Side-chain changes in a minibinder against an Enterobacterales toxin

The target is a toxin from Enterobacterales.

Target sequence: MTMINTATPMTANARQALAEYQQLLTWLLGHCYGLELNDTPYHDDQAIAQQIEHGITVRETINELVEKFDLVRIERPGFSLMAQDPTLSGGDMLRARSALGLRSPVIRRLT

Starting binder sequence: SEEENAELGQEVAEAAGPGFSDGEKEYAKDRSREILSLVSRGAPMTEAEVQEAIADIRFFVSNFNPSRRVRKALYRALQVLREILKALQQ

Predicted complex (target, then binder):
């Protein structure tokens, strides 16, 4: 007989949402910015969970890092610091989901 | 600029908490300045030198609690160093 501990365990849906968020963060940081998750505060699952709880999307989380830390895109030709919009677009999110084999949300040009 | 790099290095050292010795703070100052200079000049680096620079920047960001200005410069250098590392490891 298993005792229910006093910690509030995550539901299966919450664990799945955290894992998906983490996968997207990892892929986008690596692909678009050349960084690892460990280069950011979001190596900590608790930090990710807080973003989800506050309704902050992966796109918004990364664009906040881009603005606060002056990140630049590294995957475009020329590796230009001056000519490129450094933020993620909705298209970047679709490409990341496709690359990871994740289901797309209902098509509404979502972030 | 080398003057800006020197200022940023000093700010890294000043961000250090009481758990770091004066020697550790002086090293952090000089090392941060050195890394920022190498990156901004595009100086040639060996794979080992790039790996050490990456480790040092991650350590400073994680343990020295630098200001937003300093953190921006360190993250920019980190992006450059990781691209250099990828090129060296091809």
């Amino acid at each position: 007989m298993t005792m229910i501990n006093t910690a509030t365990p995550m539901t299966a849906n919450a664990r799945q949402a955290l894992a998906e968020y983490q996968q997207l963060l990892t892929w986008l940081l690596g692909h678009c910015y050349g960084l690892e998750l460990n280069d950011t505060p979001y190596h900590d699952d608790q930090a990710i969970a807080q973003q989800i709880e506050h309704g902050i999307t992966v796109r918004e989380t990364i664009n906040e890092l881009v603005e606060k830390f002056d990140l630049v895109r590294i995957e475009r030709p020329g590796f230009s610091l001056m000519a490129q919009d450094p933020t993620l677009s909705g298209g970047d999110m679709l490409r990341a989901r496709s690359a990871l084999g994740l289901r797309s949300p209902v098509i509404r040009r979502l972030t | 600029s080398e003057e800006e790099n020197a200022e940023l290095g000093q700010e890294v050292a000043e961000a250090a908490g009481p758990g770091f010795s004066d020697g550790e703070k002086e090293y952090a100052k000089d090392r941060s300045r050195e890394i920022l200079s190498l990156v901004s000049r595009g100086a040639p680096m060996t794979e080992a030198e790039v790996q050490e620079a990456i480790a040092d920047i991650r350590f400073f960001v994680s343990n020295f609690n630098p200001s937003r200005r300093v953190r921006k410069a360190l993250y920019r250098a980190l992006q450059v160093l990781r691209e250099i590392l990828k090129a060296l490891q091809q």

All structures and outcomes here are computed predictions, not experimental measurements.

1. What does Q79V, in the binder's fourth helix, do? It is predicted to impair binding severely. Gln79 hydrogen-bonds to the backbone of target Tyr33 and Val72 and rests against Leu35 and Leu71. Valine's short, nonpolar side chain cannot make those bonds, which may be why the variant has no reliable pose. The starting design remains the parent sequence.

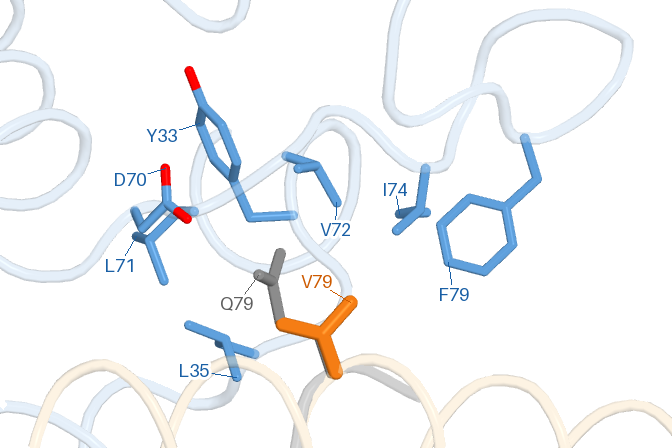
Q79V is overlaid on the parent pose near target Tyr33, Leu35, Leu71 and Val72, with the old side chain gray, the new one orange and target residues blue. Dashes in these pictures mark polar contacts in a single prediction; the description keeps to bonds found in a majority of the models.

2. How does the longer side chain of Q79M fare? Computed binding drops sharply, and the binder cannot be placed with confidence. Methionine has roughly glutamine's reach but no amide, so length alone seems insufficient here.

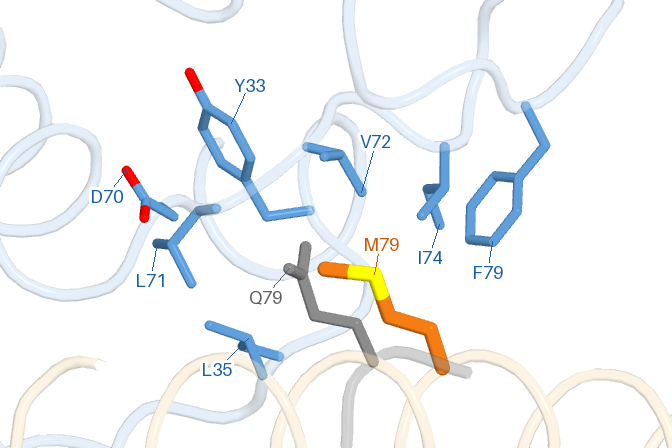
Q79M is shown with target Tyr33, Leu35, Leu71 and Val72.

3. What follows from R82Y, a turn further along the helix? The mutation is expected to hurt. Arg82 forms salt bridges with target Glu36 and Asp39 and touches Gly34. The variant's pose is uncertain, but neutral tyrosine probably suits this acidic patch less well than a positive charge.

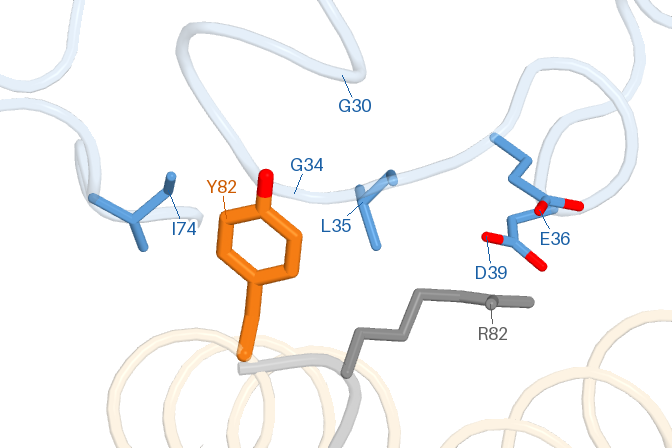
R82Y appears beside target Gly34, Glu36 and Asp39.

4. Does a small polar residue, Q79S, suit the binder? This variant underperforms badly in silico and has no dependable pose. Serine can hydrogen-bond, but is probably too short to reach the target backbone as glutamine does.

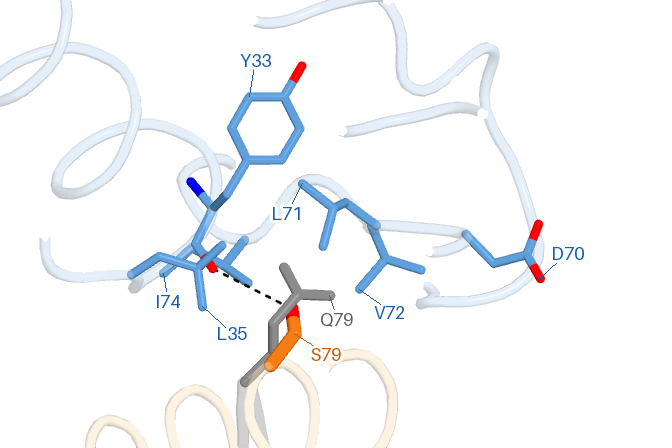
Q79S is drawn among target Tyr33, Leu35, Leu71 and Val72.

5. What is the effect of K72H, also in the fourth helix? It is predicted to be harmful. Binder Lys72 lies along target Lys68, Phe69 and Asp70. A shorter, mostly uncharged histidine may fit that surface less well, though the modelled placement is too uncertain to tell.

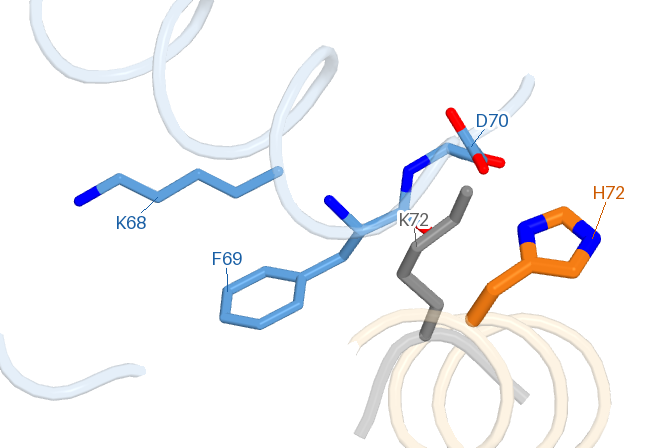
K72H is shown with target Lys68, Phe69 and Asp70.

6. Does exchanging positive residues early in that helix, R68K, matter? Computed binding is essentially unchanged. Binder Arg68 touches target Lys68 and hydrogen-bonds to its backbone, whereas the new lysine forms a salt bridge with target Glu67. One interaction appears to offset the other, and the parent sequence keeps arginine.

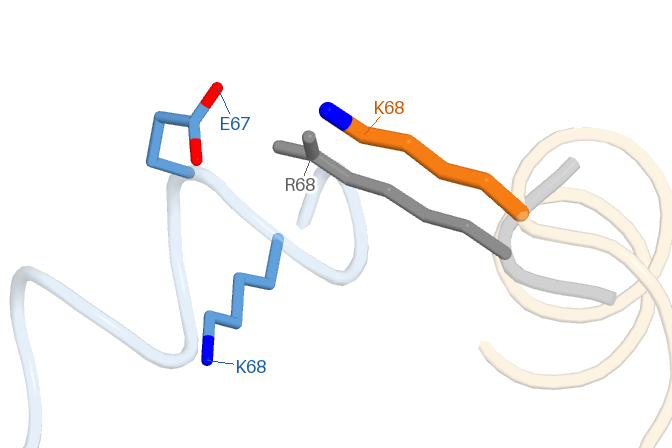
R68K appears next to target Glu67 and Lys68.

7. What happens when Y75M removes a ring from the fourth helix? The change is predicted to be harmless, with no real gain. Tyr75 hydrogen-bonds to the backbone of target Asp39 and sits against Asp39, Phe69 and Leu71. Methionine keeps only the Phe69 contact, and binder Arg68 also lets go of target Lys68. The contacts do not explain why these losses are tolerated. The mutation is not carried forward.

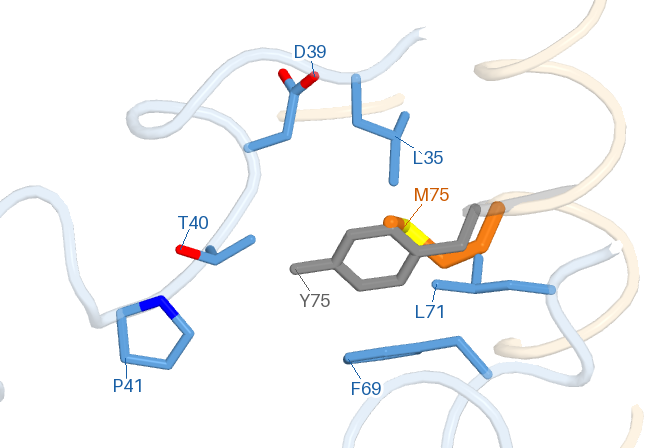
Y75M is drawn with target Asp39, Phe69 and Leu71.

8. How does a charge reversal in the same helix, R71E, turn out? It is predicted to improve binding greatly. Both side chains touch target Phe69, and binder Arg68 loses its hydrogen bond to the target backbone, so the contacts offer no clear reason. Possibly a negative charge sits more comfortably near target Lys68. R71E joins the parent sequence.

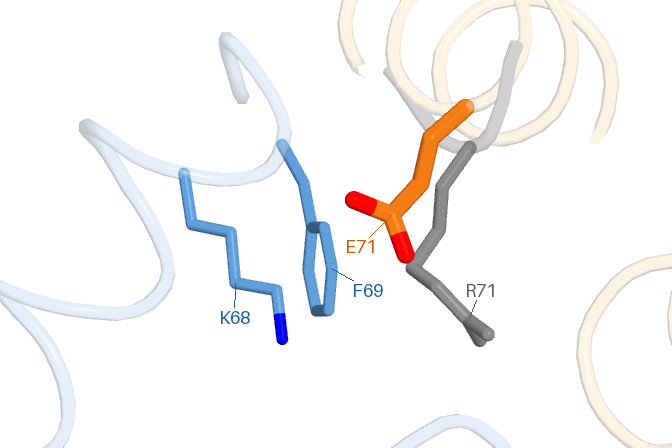
R71E is shown beside target Lys68 and Phe69.

9. With Glu71 in place, what does Y75F do? Computed binding goes down steeply. Phenylalanine contacts target Asp39, Phe69 and Leu71 but lacks the hydroxyl that bonds to the Asp39 backbone. Methionine lost that bond without penalty in the earlier parent sequence, so the bond alone is an incomplete explanation. Perhaps a rigid ring needs it more than a flexible chain does, or the changed background matters.

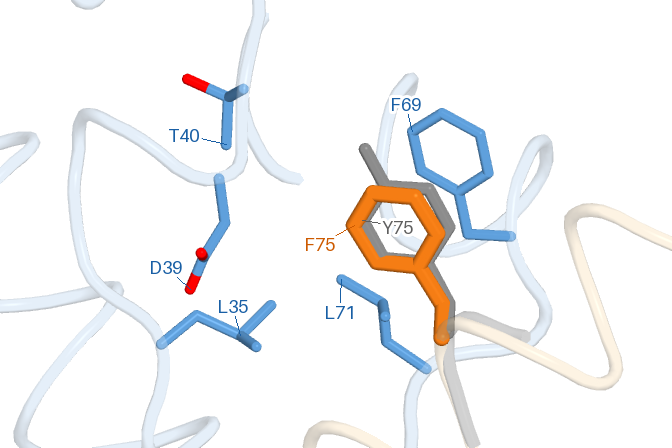
Y75F appears with target Asp39, Phe69 and Leu71.

10. What comes of L78P, within the fourth helix? It is expected to hurt a great deal. Leu78 nestles against target Leu35 and Asp39, while the proline variant has no trustworthy pose. Proline lacks the backbone NH needed for helical hydrogen bonding, so it likely distorts the helix as well as removing leucine's packing.

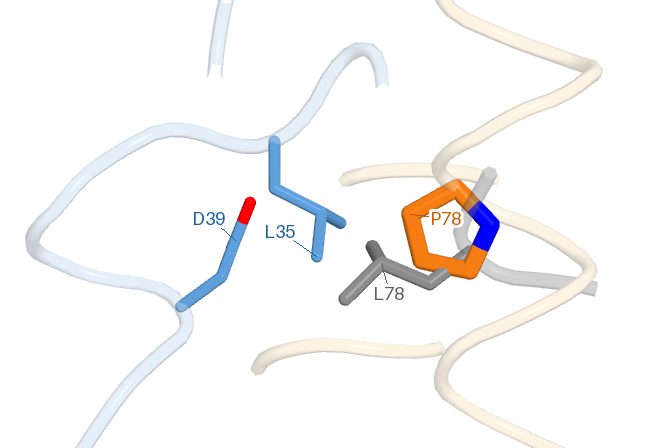
L78P is drawn near target Leu35 and Asp39.

11. How does the binder respond to an aromatic residue, Q79W? The mutation is predicted to be very harmful, and no convincing complex emerges. Tryptophan is probably too bulky for the site by target Leu35 and Leu71, and it cannot reproduce the amide's pairing with the target backbone.

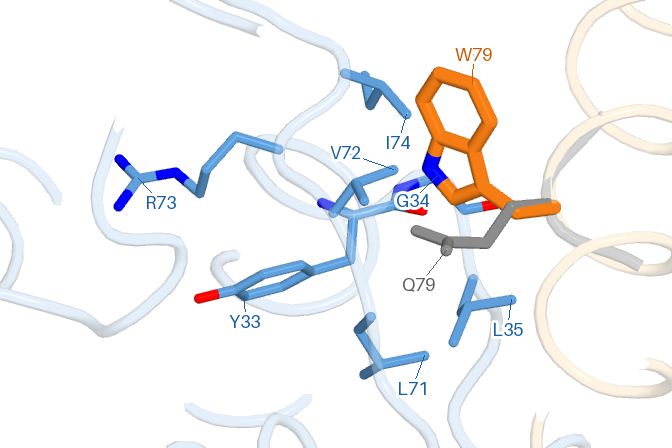
Q79W is overlaid on the parent pose among target Tyr33, Leu35, Leu71 and Val72.

12. And an aromatic residue in the third helix, S62F? This variant outperforms the parent sequence in silico. Ser62 makes no consistent contact, but phenylalanine reaches target Asp39 and Thr40, and binder Arg58 gains a hydrogen bond to the backbone of target Asn38. The ring plausibly widens the buried surface. S62F is kept alongside R71E.

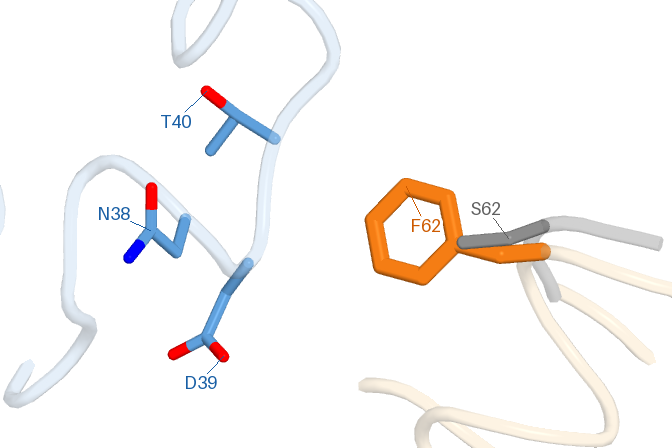
S62F is shown with target Asn38, Asp39 and Thr40.

13. What does a positive charge do when introduced by Y75R? It is predicted to impair binding strongly, leaving the pose unresolved. Tyr75 bonds to the backbone of target Asp39 and covers Phe69 and Leu71. Those nonpolar side chains are probably poor neighbors for a charged group.

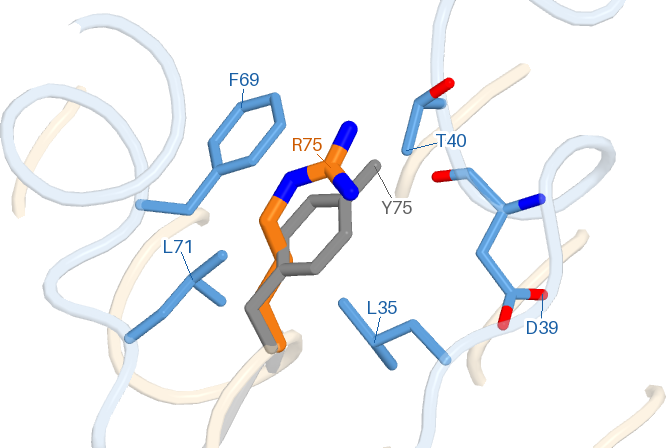
Y75R is overlaid on the parent pose near target Asp39, Phe69 and Leu71.

14. What if R58L removes a charge from the third helix? Computed binding goes up. Arg58's salt bridge with target Asp39 and its bond to the Asn38 backbone give way to leucine packing against Asp39. Binder Phe62 now reaches target Pro41, and binder Glu71 meets target Lys68, while binder Arg76 and Arg82 lose touch with target Val72 and Leu35, respectively. Better packing may outweigh polar bonds that must compete with water. R58L enters the parent sequence.

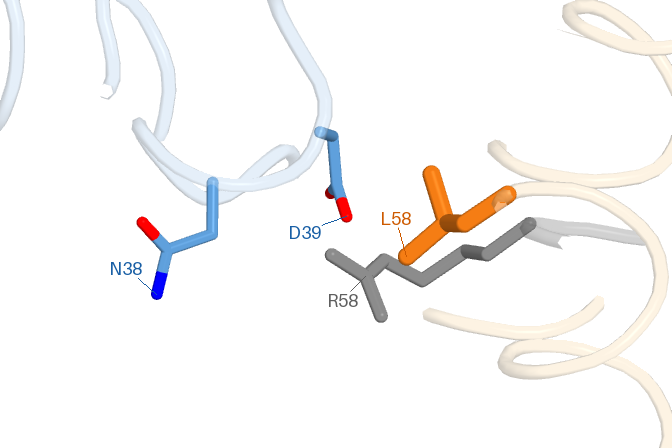
R58L appears beside target Asn38 and Asp39.

15. With Leu58 present, how does the reversal F62S compare? It underperforms in silico. Serine gives up the ring's contacts with target Asp39, Thr40 and Pro41 and makes no lasting ones of its own. Phenylalanine thus seems useful with either arginine or leucine at binder position 58, and it stays.

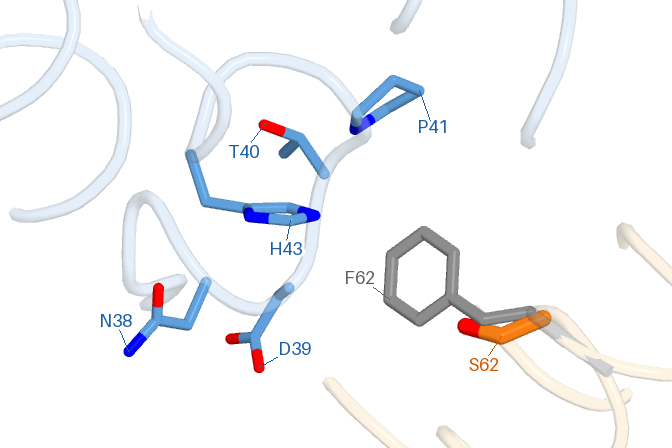
F62S is drawn with target Asp39, Thr40 and Pro41.

16. How does Q79M behave in the current parent sequence? It is again predicted to be very harmful. This time methionine settles against target Tyr33, Leu35, Leu71 and Val72, but without glutamine's hydrogen bonds. Binder Tyr75 gains contact with target Leu35, while binder Glu71 and Glu83 part from target Lys68 and Ile74, respectively. Packing apparently cannot replace the amide, and Gln79 is retained.

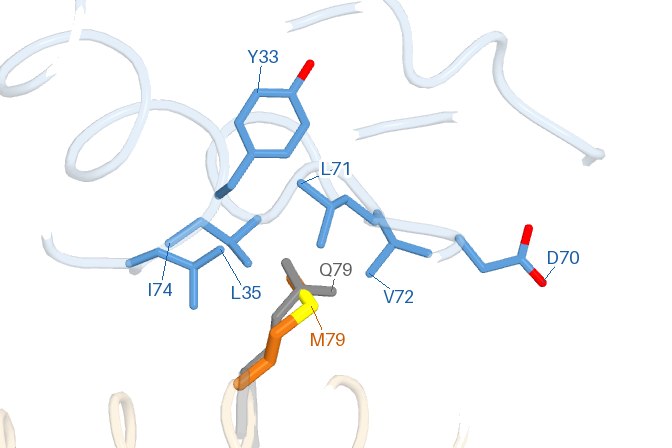
Q79M is shown among target Tyr33, Leu35, Leu71, Val72 and Ile74.

The best design overall carries R58L, S62F and R71E. It far outperforms the starting design in silico, and its interface is predicted with confidence.

Final binder sequence: SEEENAELGQEVAEAAGPGFSDGEKEYAKDRSREILSLVSRGAPMTEAEVQEAIADILFFVFNFNPSRRVEKALYRALQVLREILKALQQ

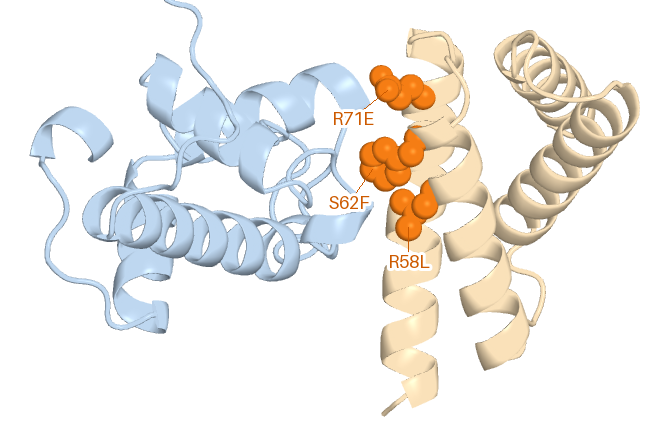
The final complex is shown with the target pale blue, the binder pale orange and the side chains changed by R58L, S62F and R71E as orange spheres.

For this target, the predictions favor an interface carried by the binder's fourth helix. Position 79 calls for glutamine, whose amide bonds to the backbone of target Tyr33 and Val72. Binder Tyr75 and Leu78 cover the nonpolar target residues Leu35, Phe69 and Leu71, and binder Arg82 supplies a positive charge for target Glu36 and Asp39. Near target Lys68 and Phe69, the binder does better with lysine than histidine at 72, and much better with glutamate than arginine at 71. Binder Arg76 pairs with target Asp70 and binder Glu83 touches target Ile74, though neither position is tested. On the third helix, the predictions favor hydrophobic Leu58 and Phe62 against the target stretch from Asp39 to Pro41.

They disfavor valine, methionine, serine or tryptophan at binder position 79, proline at 78, tyrosine at 82, serine at 62, and phenylalanine or arginine at 75. Methionine at 75 and lysine at 68, each tried only in the starting design, are predicted to be tolerated but bring no advantage.